User: An arginine on a helix of adenylate kinase meets two loops of my nanobody at once, through a salt bridge, hydrogen bonds and packing. What surrounds it?

Target: MEGLGLILLGPPGSGKGTQAELFENRLGLKKISTGDILRDAIRKGTELGKLAKEHINRGELVPDDVVVALVEEALKKTSDGYILDGFPRTIEQAKRLDRILEKLGKKLDAAVLFAVPDEEIIKRLSARRVCPKCHAVYNMVTKPPKRDEICDICGTPLVMRDDDKPETVRRRIEVYRRDTEPLVDFYRNRGLLVEVKAVGDPEEVFNFIIGALKK

Starting nanobody: EVQLVESGGGVVQPGGSLRLSCAASGFDFEDALMYWYRQAAGIERELIAYIYLDVVTYYVDSVKGRFTISRDNSENTMYLQMNSLRAEDTGLYYCARAPDLDGFFRPSREEYLHWGQGTLVTVSS

The two are predicted to dock like this:
């Protein structure tokens, strides 16, 4: 599997970051994230970086033309395949990506959707507890307190922060799904969508994606 | 785990100064978009400032020239220096972190932010 072009789709907590690392490490694909390319452009003071910085300093959005140009510059530097994370986010951006890839002579092999049941995402994100007195942090799954819901250090009952409550997390998931649903359909209708259940062992998820790409 | 802990709030007279701190963990602090919000009693939280990459800052008009946002990446801490405080600056001050840079590419949504617990600032008149 050489020279693959992938788009990663999925909410925070879906495991797509873990898979991006596996694809980078094992297949040599270059991860291109909008956060990384924006950060790099601003730090280097490129023309696109200066333009983005001007908008951000005024409290304005970075224009799509700037984002698209940054992504194109990043794609030009790839030689052995790529992984796009955080772009495209809209059908308009997806169409612009198609034109960029055609111009650069690169292909898109798949849009990989990391599907995790809402209940699992809520469980992962709402397991945090904090001590309101000493600010110690616990996770009821990965780093639980010795006594249920009690701080190990000071004995104060632990609390769930408001932004970790299941209803808040559920709202965030709903916003994410609404924002991304048209894009998923766009790639499905073109026969490019690979949907993976991102639950369990990362190695098994990786092997599933690889198997799906081979056909 | 994302963790944001504010401190430095207190009671101050009009015209006075306070420095708020936000200690952060559980993410790459140096690369994060960080915010200060405030909430007066009976009012929704309002954005007052944000910082990105030490060199990109924004302030709403009501605090511009009086407040300075900064960060110390070696201590994973963001600061808000508040000078020339007024009675209307009274409120609960929150730090917040965007989980990605969506705030730069589309309007910010409070549902996307990770929040601290807040620190109270009272400007007594």
């Amino acid at each position: 599997m050489e020279g693959l072009g992938l788009i990663l789709l999925g909410p925070p907590g879906s495991g797509k970051g873990t898979q991006a690392e596996l694809f980078e490490n094992r297949l040599g694909l270059k991860k291109i994230s909008t956060g990384d390319i924006l950060r790099d452009a601003i730090r280097k003071g490129t023309e696109l970086g200066k333009l983005a910085k001007e908008h951000i300093n005024r409290g304005e959005l970075v224009p799509d033309d700037v984002v698209v140009a940054l992504v194109e510059e990043a794609l030009k530097k790839t030689s052995d395949g790529y992984i796009l994370d955080g772009f495209p986010r809209t059908i308009e951006q997806a169409k612009r990506l198609d034109r960029i890839l055609e111009k650069l002579g690169k292909k898109l092999d798949a849009a990989v959707l990391f599907a995790v049941p809402d209940e699992e995402i809520i469980k992962r994100l709402s397991a945090r507890r904090v001590c309101p007195k000493c600010h110690a942090v616990y996770n009821m799954v990965t780093k639980p307190p010795k006594r249920d819901e009690i701080c190990d250090i000071c004995g104060t009952p632990l609390v769930m922060r408001d932004d970790d409550k299941p209803e808040t997390v559920r709202r965030r998931i709903e916003v994410y799904r609404r924002d991304t649903e048209p894009l998923v359909d766009f790639y499905r209708n073109r026969g490019l969508l690979v949907e993976v259940k991102a639950v369990g062992d990362p190695e098994e998820v990786f092997n599933f994606i690889i198997g799906a790409l081979k056909k | 785990e994302v963790q944001l802990v504010e401190s430095g709030g207190g009671v101050v007279q009009p015209g006075g100064s306070l420095r708020l701190s936000c200690a952060a963990s559980g993410f790459d602090f140096e690369d994060a978009l960080m915010y200060w919000y405030r909430q007066a009693a009976g009012i929704e939280r309002e954005l007052i400032a944000y910082i990105y990459l030490d060199v990109v800052t924004y302030y709403v008009d009501s605090v511009k020239g009086r407040f300075t946002i900064s960060r110390d990446n070696s201590e994973n801490t963001m600061y808000l220096q508040m000078n020339s405080l007024r009675a209307e600056d009274t409120g609960l001050y929150y730090c917040a972190r965007a989980p990605d840079l969506d705030g730069f590419f589309r309007p910010s949504r409070e549902e996307y932010l990770h929040w601290g617990q807040g620190t109270l600032v009272t400007v007594s008149s």

Model: That is target R39, numbering each chain sequentially rather than by an antibody scheme. Nearby on the target are hydrophobic L38, I42 and I56 and basic R43 and K53. The binder's CDR1 and CDR2 cover this area, while CDR3 also reaches target R89 and R172. All structures and binding effects here are computed, so experiments might disagree.

User: Binder D31 forms salt bridges with target R39 and R43, Y58 lies against target R58 and G59, and D102 pairs with target R89. Would you expect D31T, Y58R and D102P together to destabilise the complex?

Model: Yes, it is likely destabilised, and the start remains the incumbent, the best design so far. The mutant has no reliable placement. Removing two acids and adding an arginine probably suits this basic surface poorly.

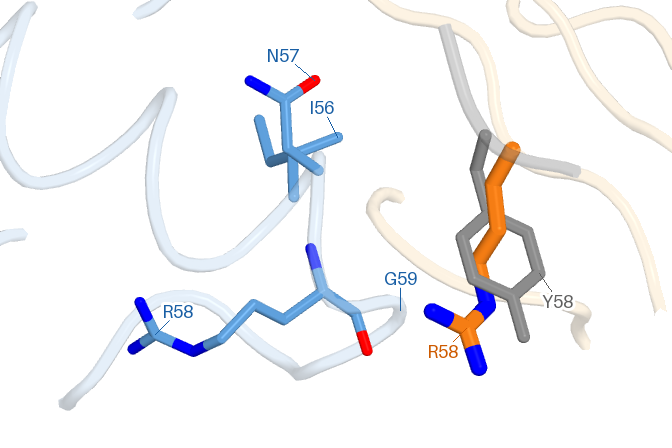
Y58R beside target I56, N57, R58 and G59, with the old side chain gray, the new one orange and target residues blue. The close-ups each come from a single predicted structure, whose polar contacts are dashed; a bond that most other predictions lack is treated as absent in the text.

User: Binder F104 rests on target L38 and I56. Is F104L something I'd regret ordering, binding-wise?

Model: No, predicted binding improves greatly, making this the incumbent. L104 still touches target I56 and gains a backbone-to-backbone hydrogen bond with target V62. Binder D100 and R109 add contacts with target R89 and D179, respectively. Leucine apparently lets the whole loop seat better.

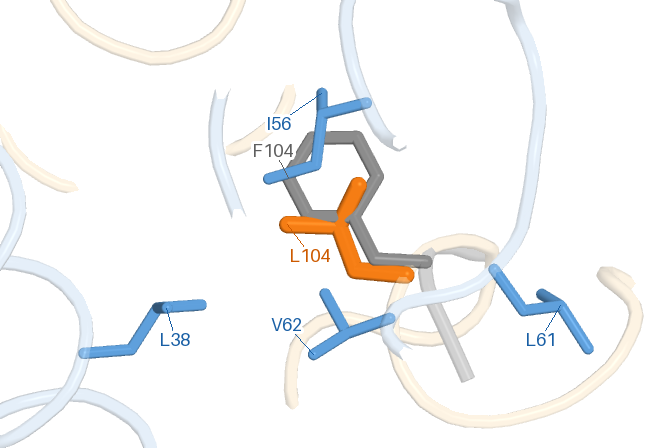
F104L among target L38, I56, L61 and V62.

User: In that incumbent, Y52 touches target L38, R39 and I42, L53 touches target R39, I42 and R43, and V55 meets target K53. Should Y52A with L53V and V55A be considered a gain-of-binding mutant?

Model: No, it is predicted to lose much of its binding. No dependable arrangement emerges. Shrinking three side chains probably strips away the packing that holds CDR2 against the helices.

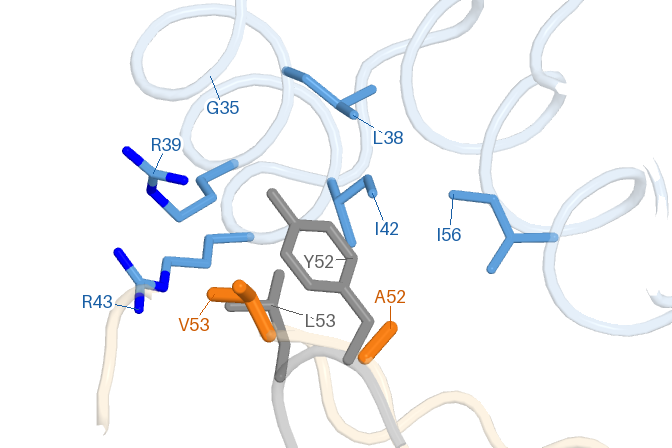
Y52A and L53V on the incumbent's pose, near target L38, R39, I42 and R43.

User: Binder L53 covers target R39, I42 and R43, D102 pairs with target R89, and L104 meets target I56 and V62. Would L53D, D102E and L104I destabilise the complex?

Model: Yes, the expected destabilisation is large, and the new contacts are uncertain. A charge beside target I42, a longer acid or a differently branched side chain could each be responsible.

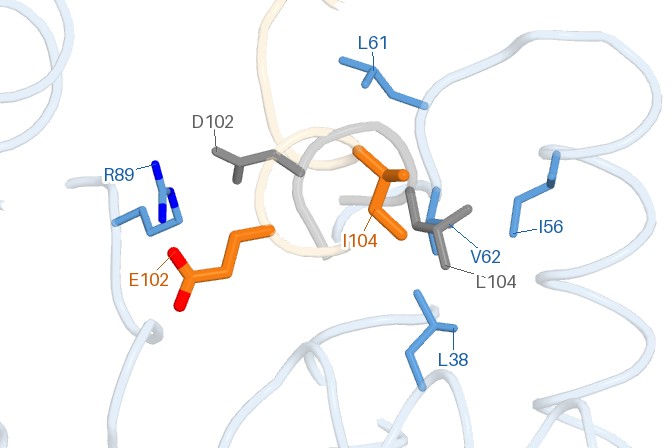
L104I and D102E with target L38, I56, L61, V62 and R89.

User: Binder Y52 lies on target L38, R39 and I42, V56 on target K53 and I56, and R106 near the like-charged target R89. Would I regret ordering Y52R, V56Q and R106S?

Model: Probably; modelled binding gets far worse, and the binder cannot be placed with confidence. Putting polar groups at two packing positions plausibly outweighs any relief from repulsion.

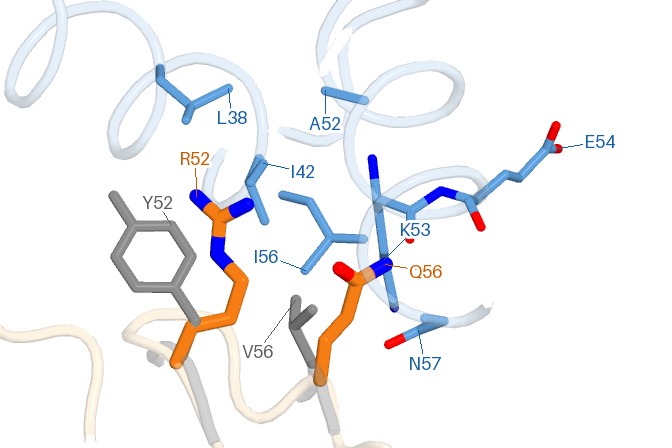
Y52R and V56Q on the incumbent's pose, near target L38, I42, K53 and I56.

User: Should V56W alone, at that contact with target K53 and I56, count as a gain-of-binding substitution?

Model: No, predicted binding falls sharply. There is no trustworthy structure to inspect, but tryptophan is also hydrophobic, so limited room is the likely problem.

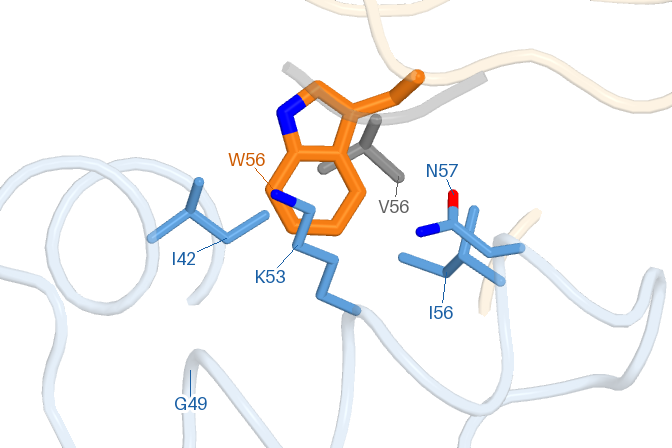
V56W with target I42, G49, K53, I56 and N57.

User: Binder D31 pairs with target R39 and R43, L101 grazes target G35, R39 and R89, and R106 sits near target R89. Would you expect D31L, L101W and R106S to destabilise the complex?

Model: Yes, it is likely destabilised. L31 keeps its packing and backbone hydrogen bond with target R39 but loses both salt bridges. W101 reaches target P12 and Y176, S106 only brushes target L61, and binder R109 leaves target V175 and D179. The added packing apparently cannot repay the losses.

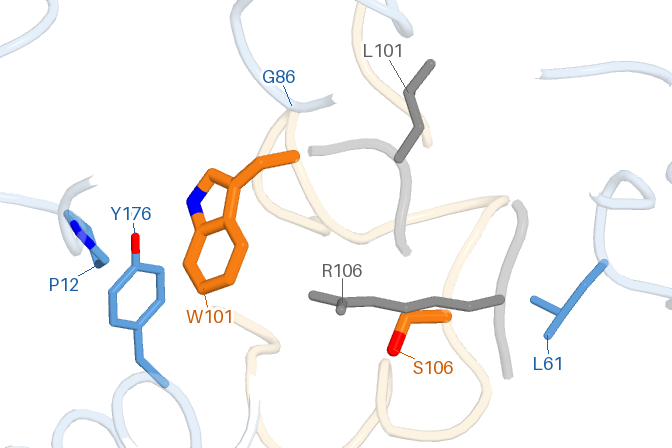
L101W and R106S near target P12, L61, G86 and Y176, with the incumbent overlaid on the mutant's pose.

User: Is D31W alone, replacing the acid that pairs with target R39 and R43, a gain-of-binding mutant?

Model: No, it loses binding in the prediction. Tryptophan lies against both arginines, but without the salt bridges or backbone hydrogen bond. Charge seems more useful here than bulk.

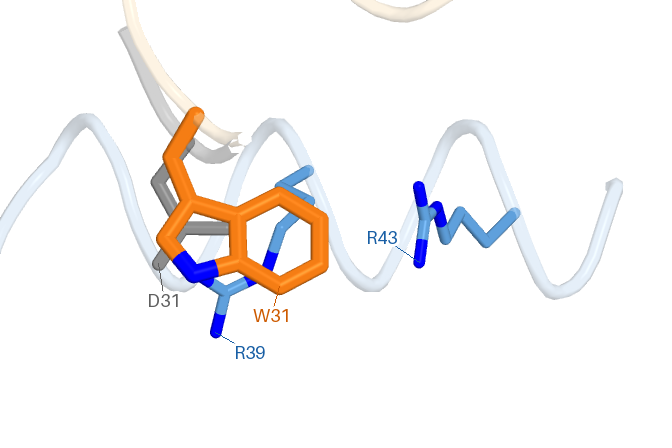
D31W beside target R39 and R43.

User: Binder Y52 contacts target L38, R39 and I42, V55 touches target K53, and G103 skims target L61. Would I regret ordering Y52W, V55D and G103A?

Model: No, predicted binding improves, and all three join F104L in the incumbent. W52 keeps the same partners, A103 still skims target L61, and D55 forms a salt bridge with target K53, although binder D100 loses its hydrogen bond to target R89. The new charge pair may help, but no substitution is isolated.

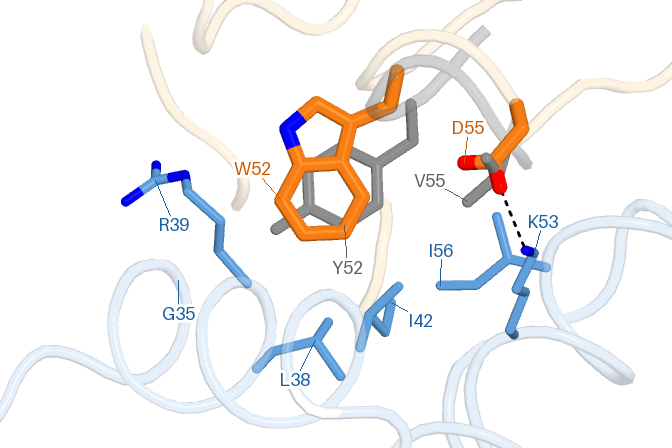
Y52W and V55D with target L38, R39, I42 and K53.

User: Binder Y50 leans on target I56 and hydrogen-bonds to its backbone. Should Y50P be considered a gain-of-binding substitution?

Model: No, the computed loss is large. P50 touches target N57 instead, and the hydrogen bond disappears. Binder W52 loses target L38, and binder L53 loses target R39, though other contacts form. Proline probably both removes an anchor and distorts CDR2.

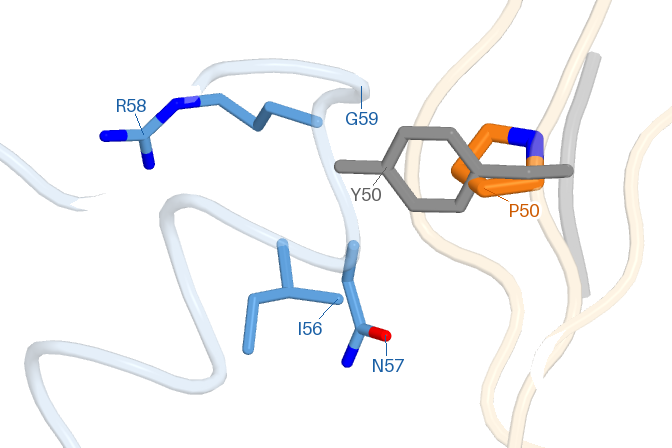
Y50P near target I56, N57, R58 and G59, with the incumbent overlaid on the mutant's pose.

User: Binder R106 now presses against target R89 despite their like charges. Would R106Y destabilise the complex?

Model: No, stability likely stays about the same, so the incumbent keeps R106. Y106 rests on target R89 and Q93, hydrogen-bonding to Q93 and the target G86 backbone, while binder F105 loses contact with R89. Gains and losses may cancel.

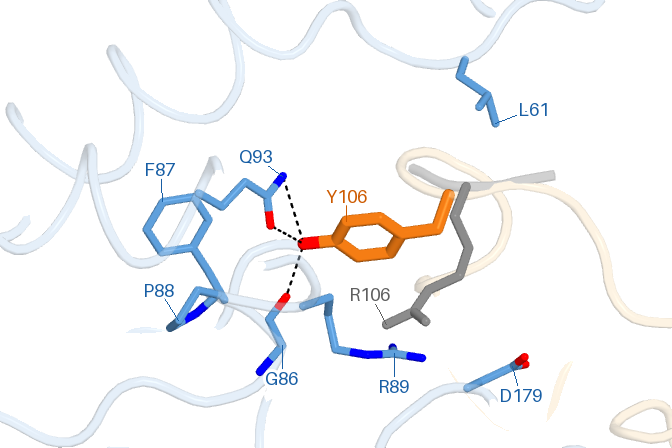
R106Y with target G86, R89, Q93 and D179.

User: Binder W52 covers target L38, R39 and I42, V56 meets target K53 and I56, and framework H114 hardly reaches target D163. Would I regret ordering W52Q, V56D and H114N?

Model: Probably; expected binding is far worse, with no convincing bound arrangement. Polar replacements at binder positions 52 and 56 again look the likeliest cause, though their effects cannot be separated.

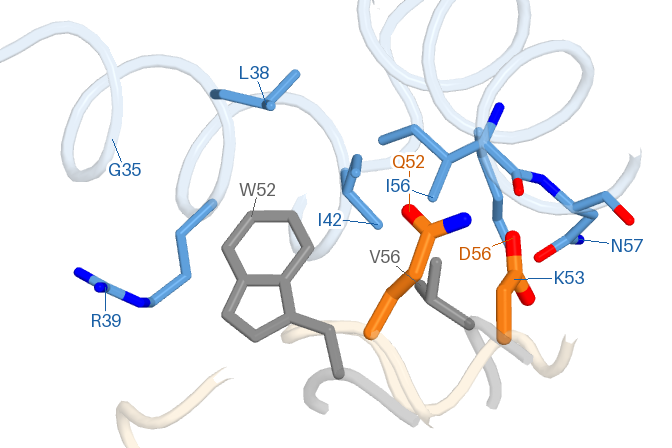
W52Q and V56D on the incumbent's pose, near target L38, R39, I42, K53 and I56.

User: Besides W52 on that patch, the binder has S108, with no lasting contact, and E111, whose backbone hydrogen-bonds to target R172. Is W52F with S108G and E111L a gain-of-binding mutant?

Model: Yes, it gains predicted binding and becomes the incumbent. F52 retains target R39 and I42, and G108 remains without a steady partner. L111 keeps the backbone bond and adds packing against target R171, R172 and V175, while binder Y112 gains a hydrogen bond to the R172 backbone. Better coverage of that helix is a plausible reason, but the credit belongs to the trio.

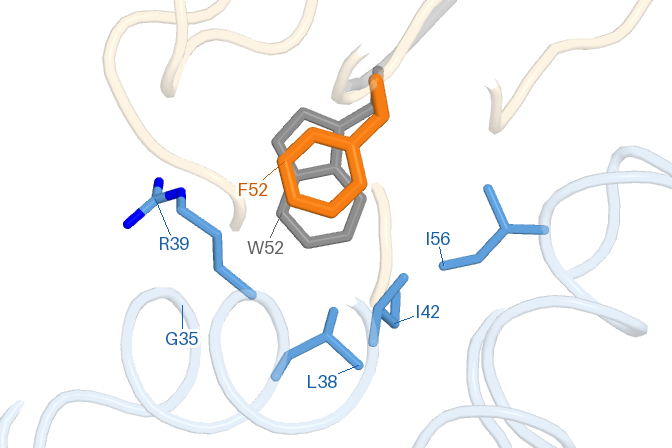
W52F with target G35, L38, R39, I42 and I56.

User: Binder L104 now contacts target L38, I56 and V62, L111 covers target R171, R172 and V175, and H114 grazes target R161 and D163. Would you expect L104W, L111Y and H114Q to destabilise the complex?

Model: Yes, it is likely destabilised. W104 preserves leucine's contacts, including the backbone bond, but Y111 keeps only target R172, and Q114 has no steady partner. Salt bridges from binder D31 to target R39 and binder R109 to target D179 also disappear. The larger rings may shift the binder's seating.

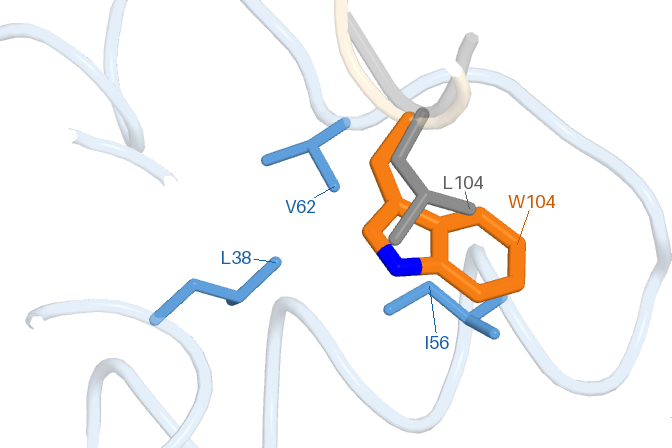
L104W beside target L38, I56 and V62.

User: Binder F105 nestles among target T34, L38, V62, V67 and R89. Is F105M something I'd regret ordering?

Model: Not really; predicted binding is about unchanged, and the incumbent stays. M105 keeps target T34, L38 and V67. Binder R106 replaces R109 in pairing with target D179, and binder D31 loses its salt bridge to target R39. Methionine seems an adequate hydrophobic filler.

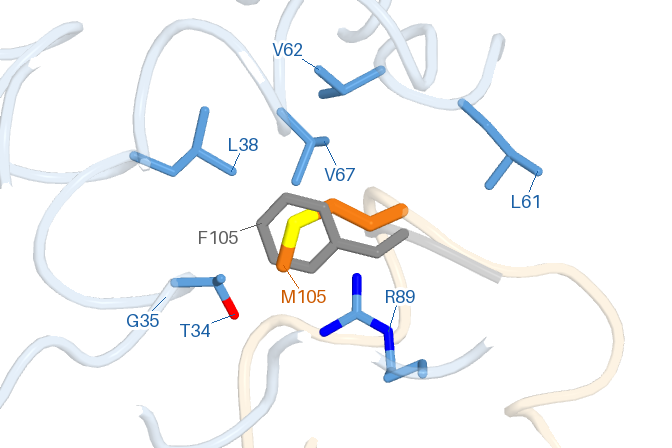
F105M among target T34, L38, V62, V67 and R89.

User: Which design comes out best, and what does this target want?

Model: The best carries Y52F, V55D, G103A, F104L, S108G and E111L, and is predicted to bind far better than the start, with a confidently modelled interface.

Its sequence: EVQLVESGGGVVQPGGSLRLSCAASGFDFEDALMYWYRQAAGIERELIAYIFLDDVTYYVDSVKGRFTISRDNSENTMYLQMNSLRAEDTGLYYCARAPDLDALFRPGRELYLHWGQGTLVTVSS

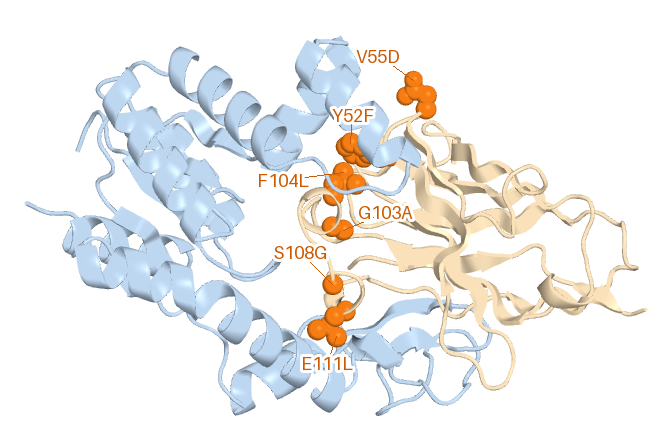
The whole complex, with the target pale blue, the binder pale orange and side chains differing from the start as orange spheres.

The predictions favor well-fitted hydrophobic side chains bordered by acids. In CDR3, leucine at 104, against target L38 and I56, has the clearest support. Position 105 accepts phenylalanine or methionine, and 106 arginine or tyrosine. In CDR2, they favor tyrosine at 50, an aromatic at 52, leucine at 53 and compact valine at 56.

Binder aspartates at 31, 55 and 102 complement the target's R39 and R43, K53, and R89, respectively, and leucine at 111 covers the helix around target R172. The evidence for binder positions 52, 53, 55, 102 and 111 comes only from combined substitutions.

The predictions argue against proline at 50, tryptophan at 56 and losing the acid at 31. Less directly, they disfavor shrinking 52 and 53, or placing charged or strongly polar side chains at 52, 53 and 56.